The target is a DUF6894 domain-containing protein from an unclassified Methylobacterium.

Target sequence: MPRFYFDFQTDSLRLDDEEGFEWESLETGRREALRTLGEIAKEALSKGNEQTLNASIRDVDGRVAYTATVTVTGTWHQASIEPVSRPRERG

Starting minibinder sequence: HPLKLITLIITIDNDDFVIIITIVVDDDDNIPIRIRHKAKSPSSEKALRETFFRIVKELILHPKEVIRAVKKANAQ

Modelled complex:
Amino acid sequence: MPRFYFDFQTDSLRLDDEEGFEWESLETGRREALRTLGEIAKEALSKGNEQTLNASIRDVDGRVAYTATVTVTGTWHQASIEPVSRPRERG
Amino acid sequence: HPLKLITLIITIDNDDFVIIITIVVDDDDNIPIRIRHKAKSPSSEKALRETFFRIVKELILHPKEVIRAVKKANAQ
């Protein structure tokens, strides 16, 4: 079974997988990396965080076989948001 | 001014696997984290893999807590 290494990078952290895992194929490993990115992005959005998430998959030769990037952004528009001193209609 | 390389090592060692997380603090613009791991049997590989991705998720979602823990360890 081929071995792949999963590295992750954000604006504040770089996580390096030094051992890797054996997978049936690059595709099965790729799906797991994307699933992990999706879970992180979902929670980042709920917390209102803005960040870029990168996953890289390396083979045993050290070559990057796949990279995925997720960017989480959100923007408030002051015209859309009532001042804090106004009570919200219909609770 | 000497290099201040402060290393926090977190070890998870149970019947199924070992995971060693090494966090190196030299500044705080981007913290390198190295993860070594080994299953203690072939049947433990799946559990190790699942735990690895859970750790990745938790580290990424709580970066200020990681930074704070490393700085607290350095203060001792």

Every structure here, and every gain, loss or lack of effect, is computed rather than measured.

## Step 1: Position 33

The binder's I33, in its third strand, rests against target L13 and L15 and makes backbone hydrogen bonds with R14 and D16. What happens with I to D at position 33?

The change is predicted to destabilize the complex greatly, so the starting design remains the reference. No reliable pose emerges. Aspartate probably suffers from placing a charge against leucines, and it is also a poor strand former.

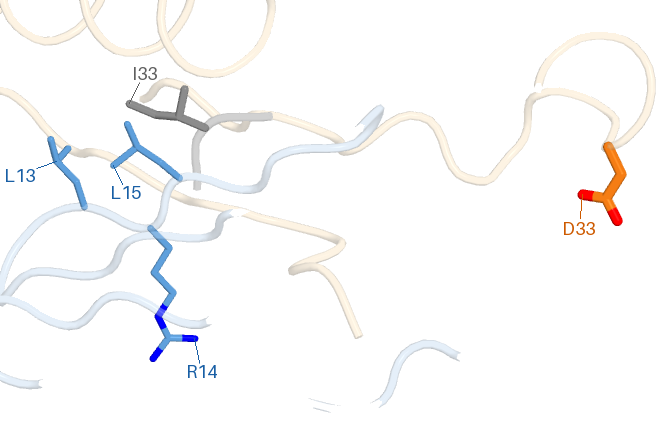
I to D at position 33, overlaid on the earlier pose, with the old side chain gray, the new one orange and target L13, R14 and L15 blue. Only one of the repeated predictions is pictured each time, with dashes for its possible hydrogen bonds; the text follows the consensus of the predictions, so the two can differ.

## Step 2: Position 60

On the binder's first helix, I60 touches target F8, T10 and I40. How does I to S at position 60 fare?

Predicted stability is about the same, and the reference stands. Serine keeps only I40 of those partners but adds a hydrogen bond, involving backbone, to target Q51. Binder K57 gains a salt bridge with target E43, while binder V56 and P63 lose target L15 and L13, respectively. The polar gains may offset the lost packing.

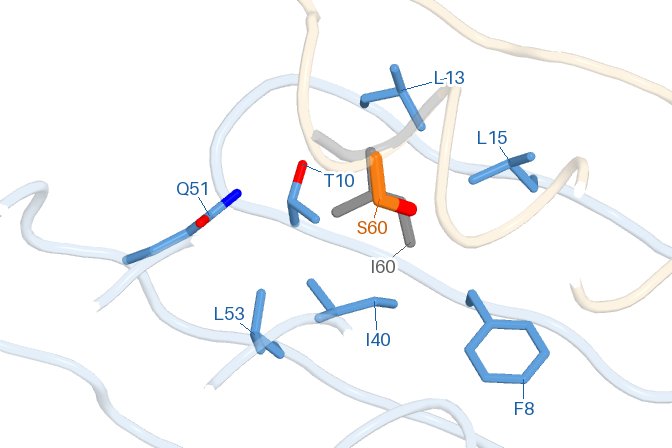
I to S at position 60, with target residues including F8, T10, I40 and Q51.

## Step 3: Position 63

The binder's P63 lies in the second helix, against target L13. What follows from P to T at position 63?

A large destabilization is predicted, and proline stays. The variant cannot be placed on the target with confidence. Since step 2 loses the L13 contact without evident cost, proline may matter more for shaping the binder's backbone.

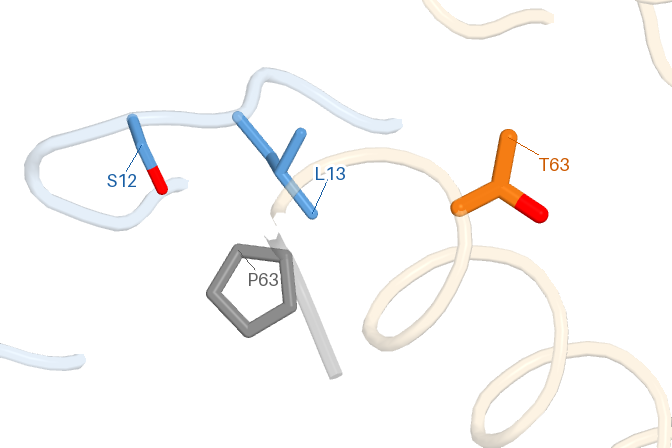
P to T at position 63, overlaid on the earlier pose, beside target S12 and L13.

## Step 4: Position 34

In the third strand, binder R34 lies against target E18 and forms a salt bridge with it. Does R to K at position 34 matter?

The prediction is essentially unchanged, so the reference keeps arginine. Lysine makes the same contact and salt bridge, suggesting that either long, positive side chain serves.

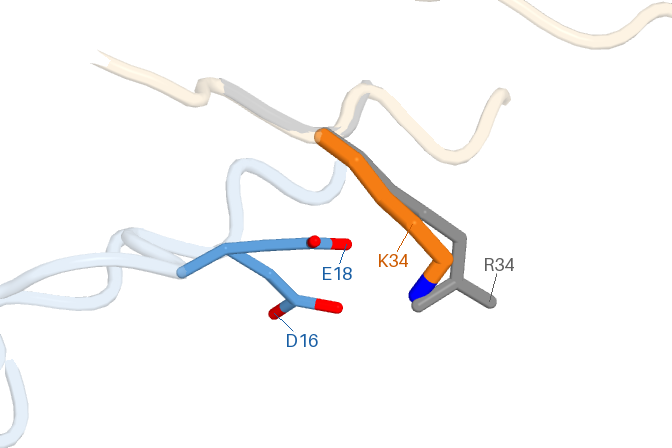
R to K at position 34, near target D16 and E18.

## Step 5: Positions 37, 41 and 45

Binder H37, in the third strand, hydrogen-bonds to target D17 and touches E19, G20 and F21. The binder's loop residue S41 has no steady partner, and its first-helix E45 grazes target F21 and E22. What comes of combining H to Y at position 37, S to H at position 41 and E to K at position 45?

Together they are predicted to stabilize the complex, and the variant becomes the reference. Tyrosine keeps histidine's contacts, adding packing against target D17 and a hydrogen bond to the G20 backbone. Binder H41 and K45 engage no more than their predecessors. Binder I35 and F52 gain target L15 and F6, respectively, while binder L59 and P63 loosen from target L15 and L13. The larger ring is a plausible cause, but no change is tested alone.

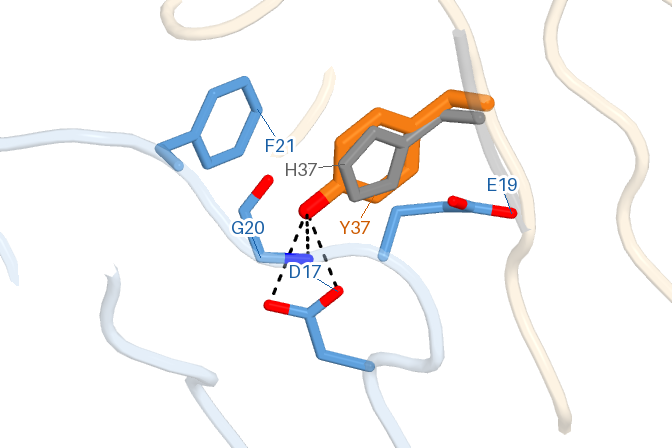
H to Y at position 37, with target D17, E19, G20 and F21.

## Step 6: Position 10

The binder's I10, in the first strand, has no lasting contact with the target. What might I to T at position 10 do?

It is predicted to stabilize the complex and joins the reference. Threonine has no steady target partner either, so the contacts do not explain the gain.

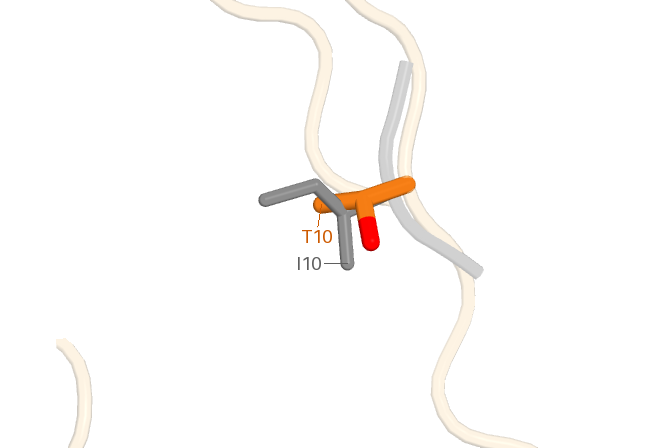
I to T at position 10, with no target residue close enough to show.

## Step 7: Position 44

Binder S44, in the first helix, also lacks a steady target contact. What about S to A at position 44?

The model predicts destabilization, and serine stays. Alanine finds no partner, although binder L59 regains target L15. The contacts leave this unexplained; perhaps the hydroxyl supports the binder's own helix.

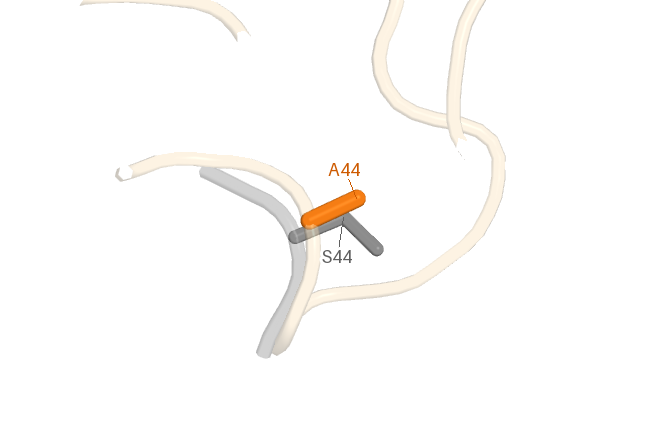
S to A at position 44, with no target residue near enough to draw.

## Step 8: Position 53

From the first helix, binder F53 nestles among target F6, F8, W23, E32 and T36. How does this site take F to H at position 53?

Histidine is predicted to destabilize the complex and is dropped. It touches target F6 and E32 and hydrogen-bonds to T36, but loses F8 and W23. Elsewhere, binder L61 reaches target A44, and binder H62 hydrogen-bonds to target K47. These additions apparently cannot replace a hydrophobic ring among aromatic neighbours.

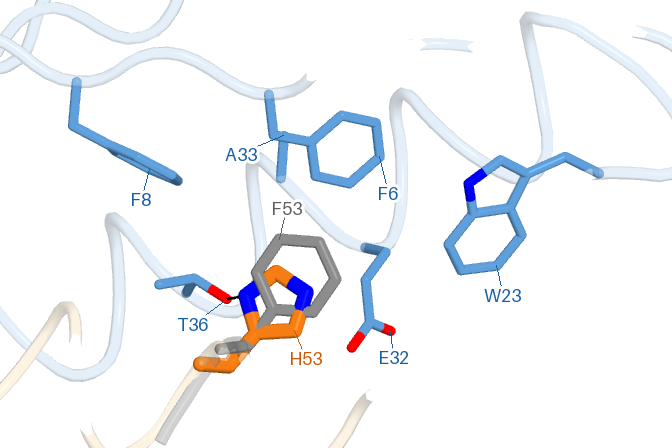
F to H at position 53, among target F6, F8, W23, E32, A33 and T36.

## Step 9: Position 32

The binder's P32, in the third strand, only brushes target R14. Which way does P to T at position 32 go?

This change is predicted to stabilize the complex and enters the reference. Threonine still only brushes R14, but binder Y37 gains a backbone hydrogen bond to target E19, which binder R36 stops touching. Proline lacks an amide hydrogen and restricts the backbone, so removing it may allow a more regular strand.

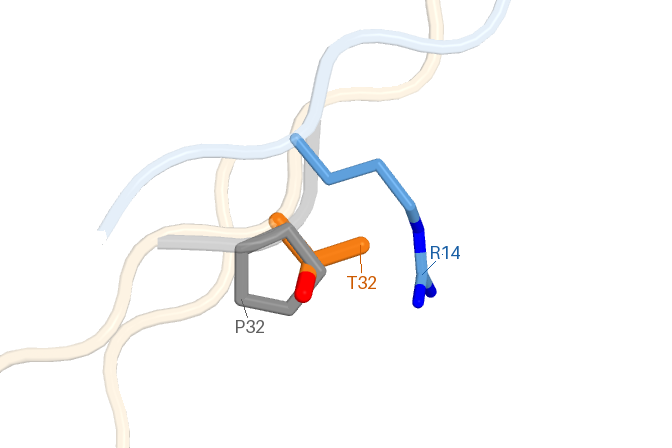
P to T at position 32, beside target R14.

## Step 10: Position 32 again

With binder T32 making only glancing contact with target R14, what does T to D at position 32 bring?

Computed stability hardly moves, and threonine remains. Aspartate sits near the like charge of target D16, and binder R49 loses a hydrogen bond to the backbone of target E22. That both replacements fare alike suggests the earlier gain comes from removing proline.

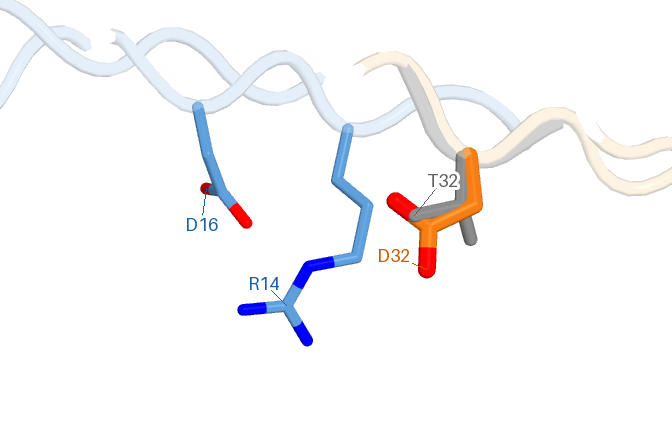
T to D at position 32, near target R14 and D16.

## Step 11: Position 36

Binder R36, in the third strand, now leans on target E18. What is the effect of R to H at position 36?

It is predicted to be roughly neutral, leaving the reference as it is. Histidine keeps the contact, while the bond from binder R49 to target E22 again disappears. Arginine's charge seems dispensable here.

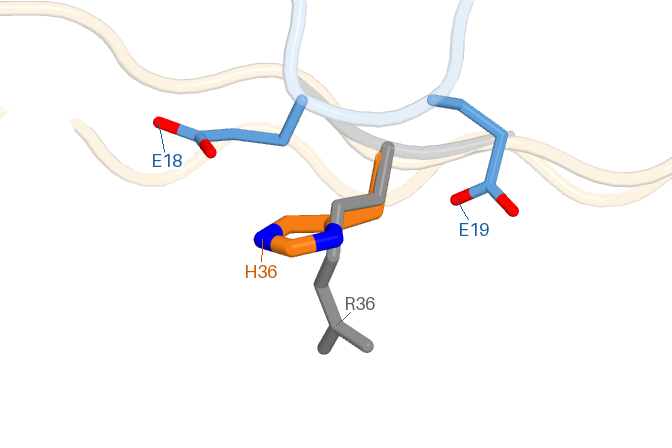
R to H at position 36, with target E18 and E19.

## Step 12: Position 11

In the first strand, binder T11 makes no consistent target contact. Where does T to I at position 11 lead?

The complex is predicted to be about as stable as before, and the change is not kept. Isoleucine does not engage the target either, and both branched side chains probably suit the strand.

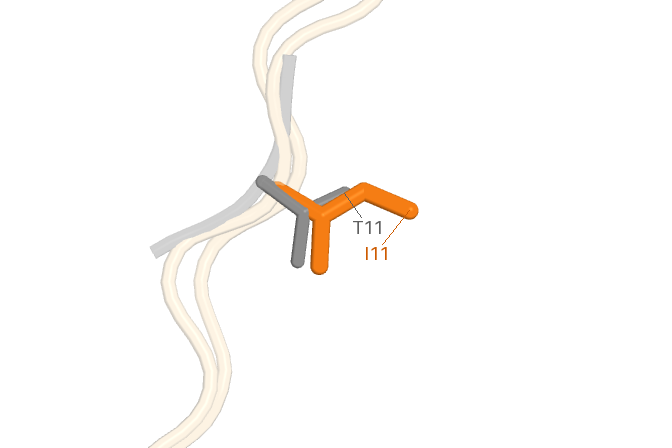
T to I at position 11, with no target residue within drawing range.

## Step 13: Position 31

The binder's I31, in the third strand, touches target L13 and pairs its backbone with S12 and R14. How does I to Y at position 31 turn out?

Tyrosine is predicted to destabilize the complex strongly, so isoleucine stays. The same packing and hydrogen bonds persist, so the contacts do not account for the loss. The bulky ring may fit less comfortably.

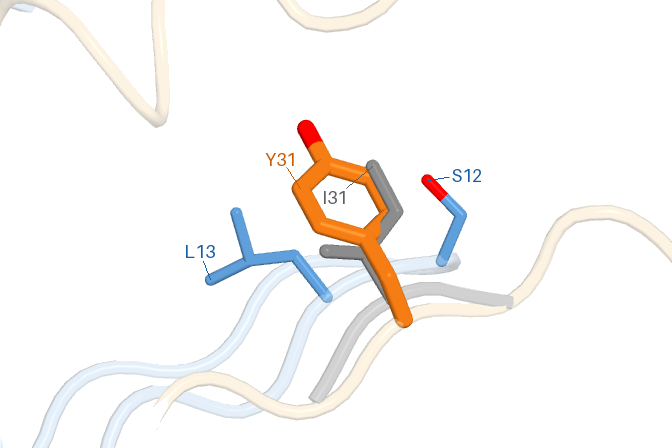
I to Y at position 31, beside target S12 and L13.

## Step 14: Position 59

Binder L59, on the first helix, now only skims target L13 and L15. What results from L to V at position 59?

No appreciable difference is predicted, and the reference keeps leucine. Valine settles against target L13, suggesting that either aliphatic side chain fits this margin of the interface.

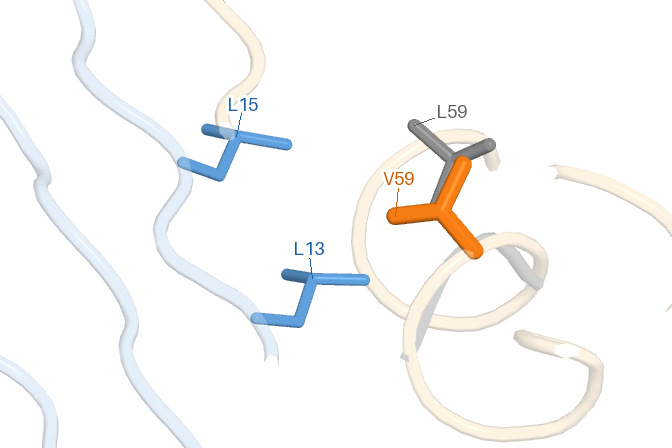
L to V at position 59, near target L13 and L15.

## Step 15: Position 57

On the same helix, binder K57 forms a salt bridge with target E39 and touches I40. What should we expect of K to H at position 57?

Predicted stability holds about level, and lysine is retained. Histidine lies against both target residues without the salt bridge. That charge pair may contribute little, or the new packing may compensate.

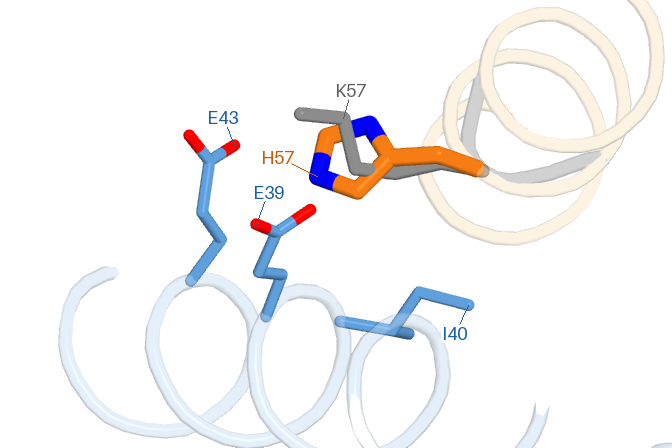
K to H at position 57, with target E39, I40 and E43.

## Step 16: Positions 30, 48 and 61

Binder N30, in the third strand, grazes target D11 and S12. On the first helix, binder L48 touches target F21, and binder L61 touches target I40 and E43. What happens with N to R at position 30, L to W at position 48 and L to Q at position 61?

The set is predicted to destabilize the complex and is discarded. Arginine grazes target S12, tryptophan keeps F21, and glutamine holds E43 but loses I40. Binder K45 gains packing with target F21 and a salt bridge with E22, and binder R49 pairs with target E24. However, binder Y37 loses its contacts with target D17 and its hydrogen bond to E19. The losses may outweigh the new charge pairs, though no single change can be blamed.

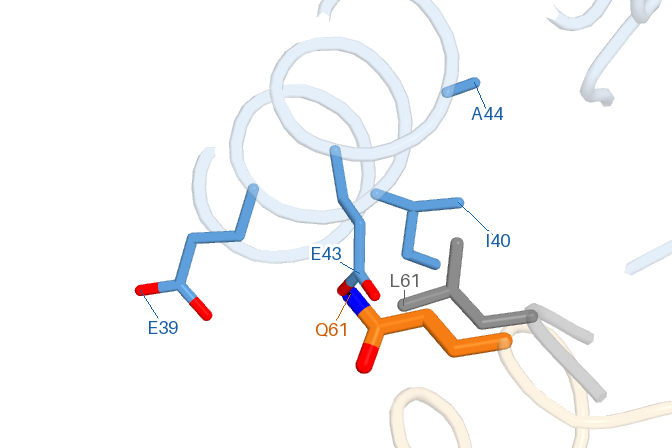
L to Q at position 61, near target E39, I40, E43 and A44.

## Step 17: Position 35

In the third strand, binder I35 rests on target L15 and makes backbone hydrogen bonds with D16 and E18. How does the complex respond to I to R at position 35?

A large predicted destabilization leaves the reference in place. Arginine still touches L15, but the backbone bonds vanish, as do the hydrogen bonds from binder Y37 and R49 to target E19 and E22. Target L15 trades binder V56 for L59 and I60, and binder R36 regains target E19. A long, charged side chain probably disturbs the strand pairing.

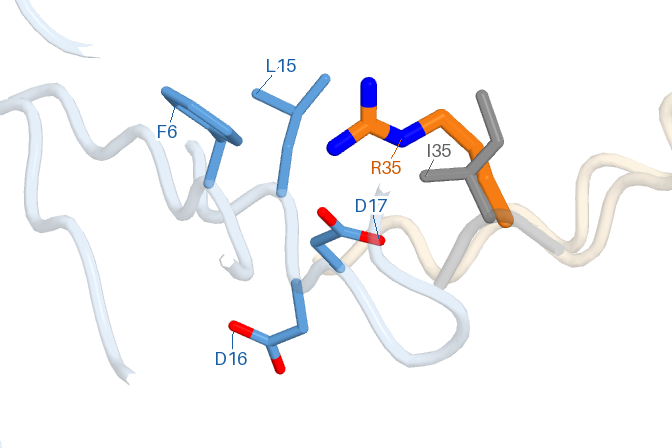
I to R at position 35, with target F6, L15, D16 and D17.

## Step 18: Positions 31, 34 and 45

Binder I31 pairs with target S12 and R14 and touches L13, binder R34 forms a salt bridge with target E18, and binder K45 brushes target F21 and E22. What do I to N at position 31, R to Y at position 34 and K to W at position 45 do together?

They are predicted to destabilize the complex severely, and none is kept. Asparagine merely touches target S12, tyrosine lies against R14, and tryptophan grazes R3. Binder I33 and Y37 lose backbone bonds to target D16 and E19, although binder R36 gains a salt bridge with target E18 and binder F53 reaches target A33. Frayed strand pairing is a likely cause, but the changes cannot be separated.

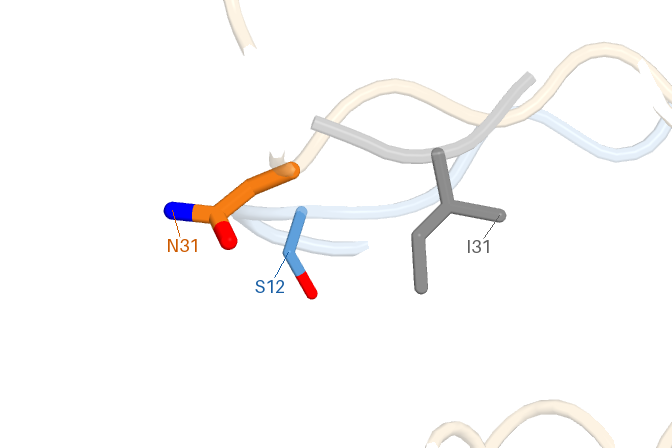
I to N at position 31, with the old binder overlaid on the new pose, beside target S12.

## Step 19: Position 29

Binder D29, in the third strand, scarcely reaches target S12. Does D to N at position 29 make a difference?

The predicted effect is about neutral, and the reference stands. Asparagine has the same faint contact, so the charge appears unimportant.

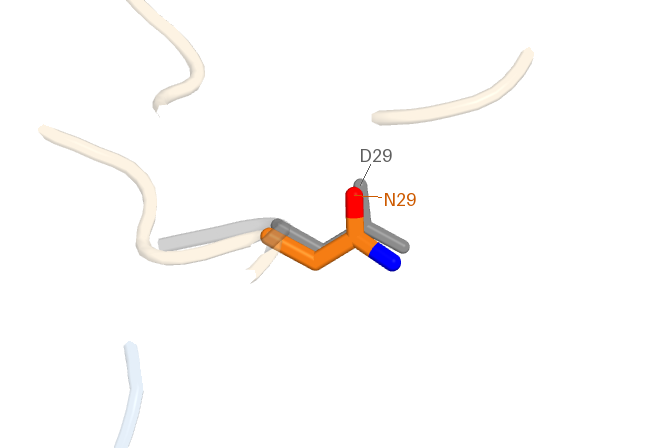
D to N at position 29, with no target residue close enough to appear.

## What the predictions favor

The best design is the reference from step 9, predicted to form a far more stable complex than the start. It carries I to T at position 10, P to T at position 32, H to Y at position 37, S to H at position 41 and E to K at position 45.

Final sequence: HPLKLITLITTIDNDDFVIIITIVVDDDDNITIRIRYKAKHPSSKKALRETFFRIVKELILHPKEVIRAVKKANAQ

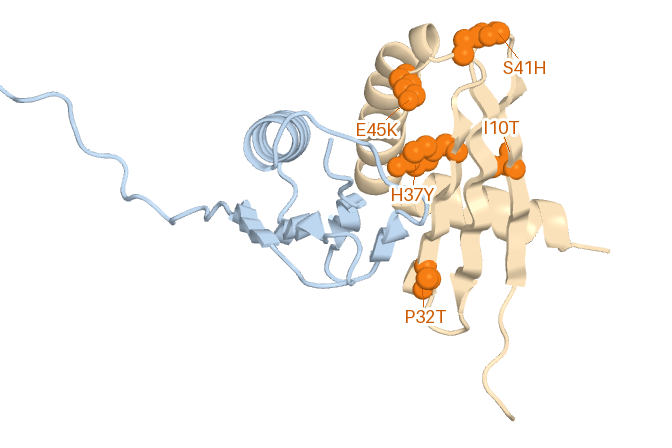
The whole final complex, with the target pale blue, the binder pale orange and side chains that differ from the start as orange spheres.

The predictions favor a binder strand that pairs with the target's backbone from S12 to E19. Isoleucines at binder positions 31, 33 and 35 cover target L13 and L15, and position 32 does better without proline. Tyrosine at binder position 37 spans target D17 to F21, though its benefit is seen only alongside other changes.

The binder's first helix supplies a hydrophobic face. Its L48 and F52 meet target F21, its V56 meets target F8 and L15, and its F53 sits among target F6, F8 and W23, where phenylalanine is favored over histidine. Binder T10, S44 and P63 are also preferred to the alternatives tried, possibly for the binder's own structure.

Binder positions 11, 29, 34, 36, 57, 59 and 60 tolerate the single changes tried, and extra salt bridges do not guarantee a predicted gain. Above all, the predictions argue against charged residues at binder positions 33 and 35, a bulky ring at 31 and threonine in place of proline at 63.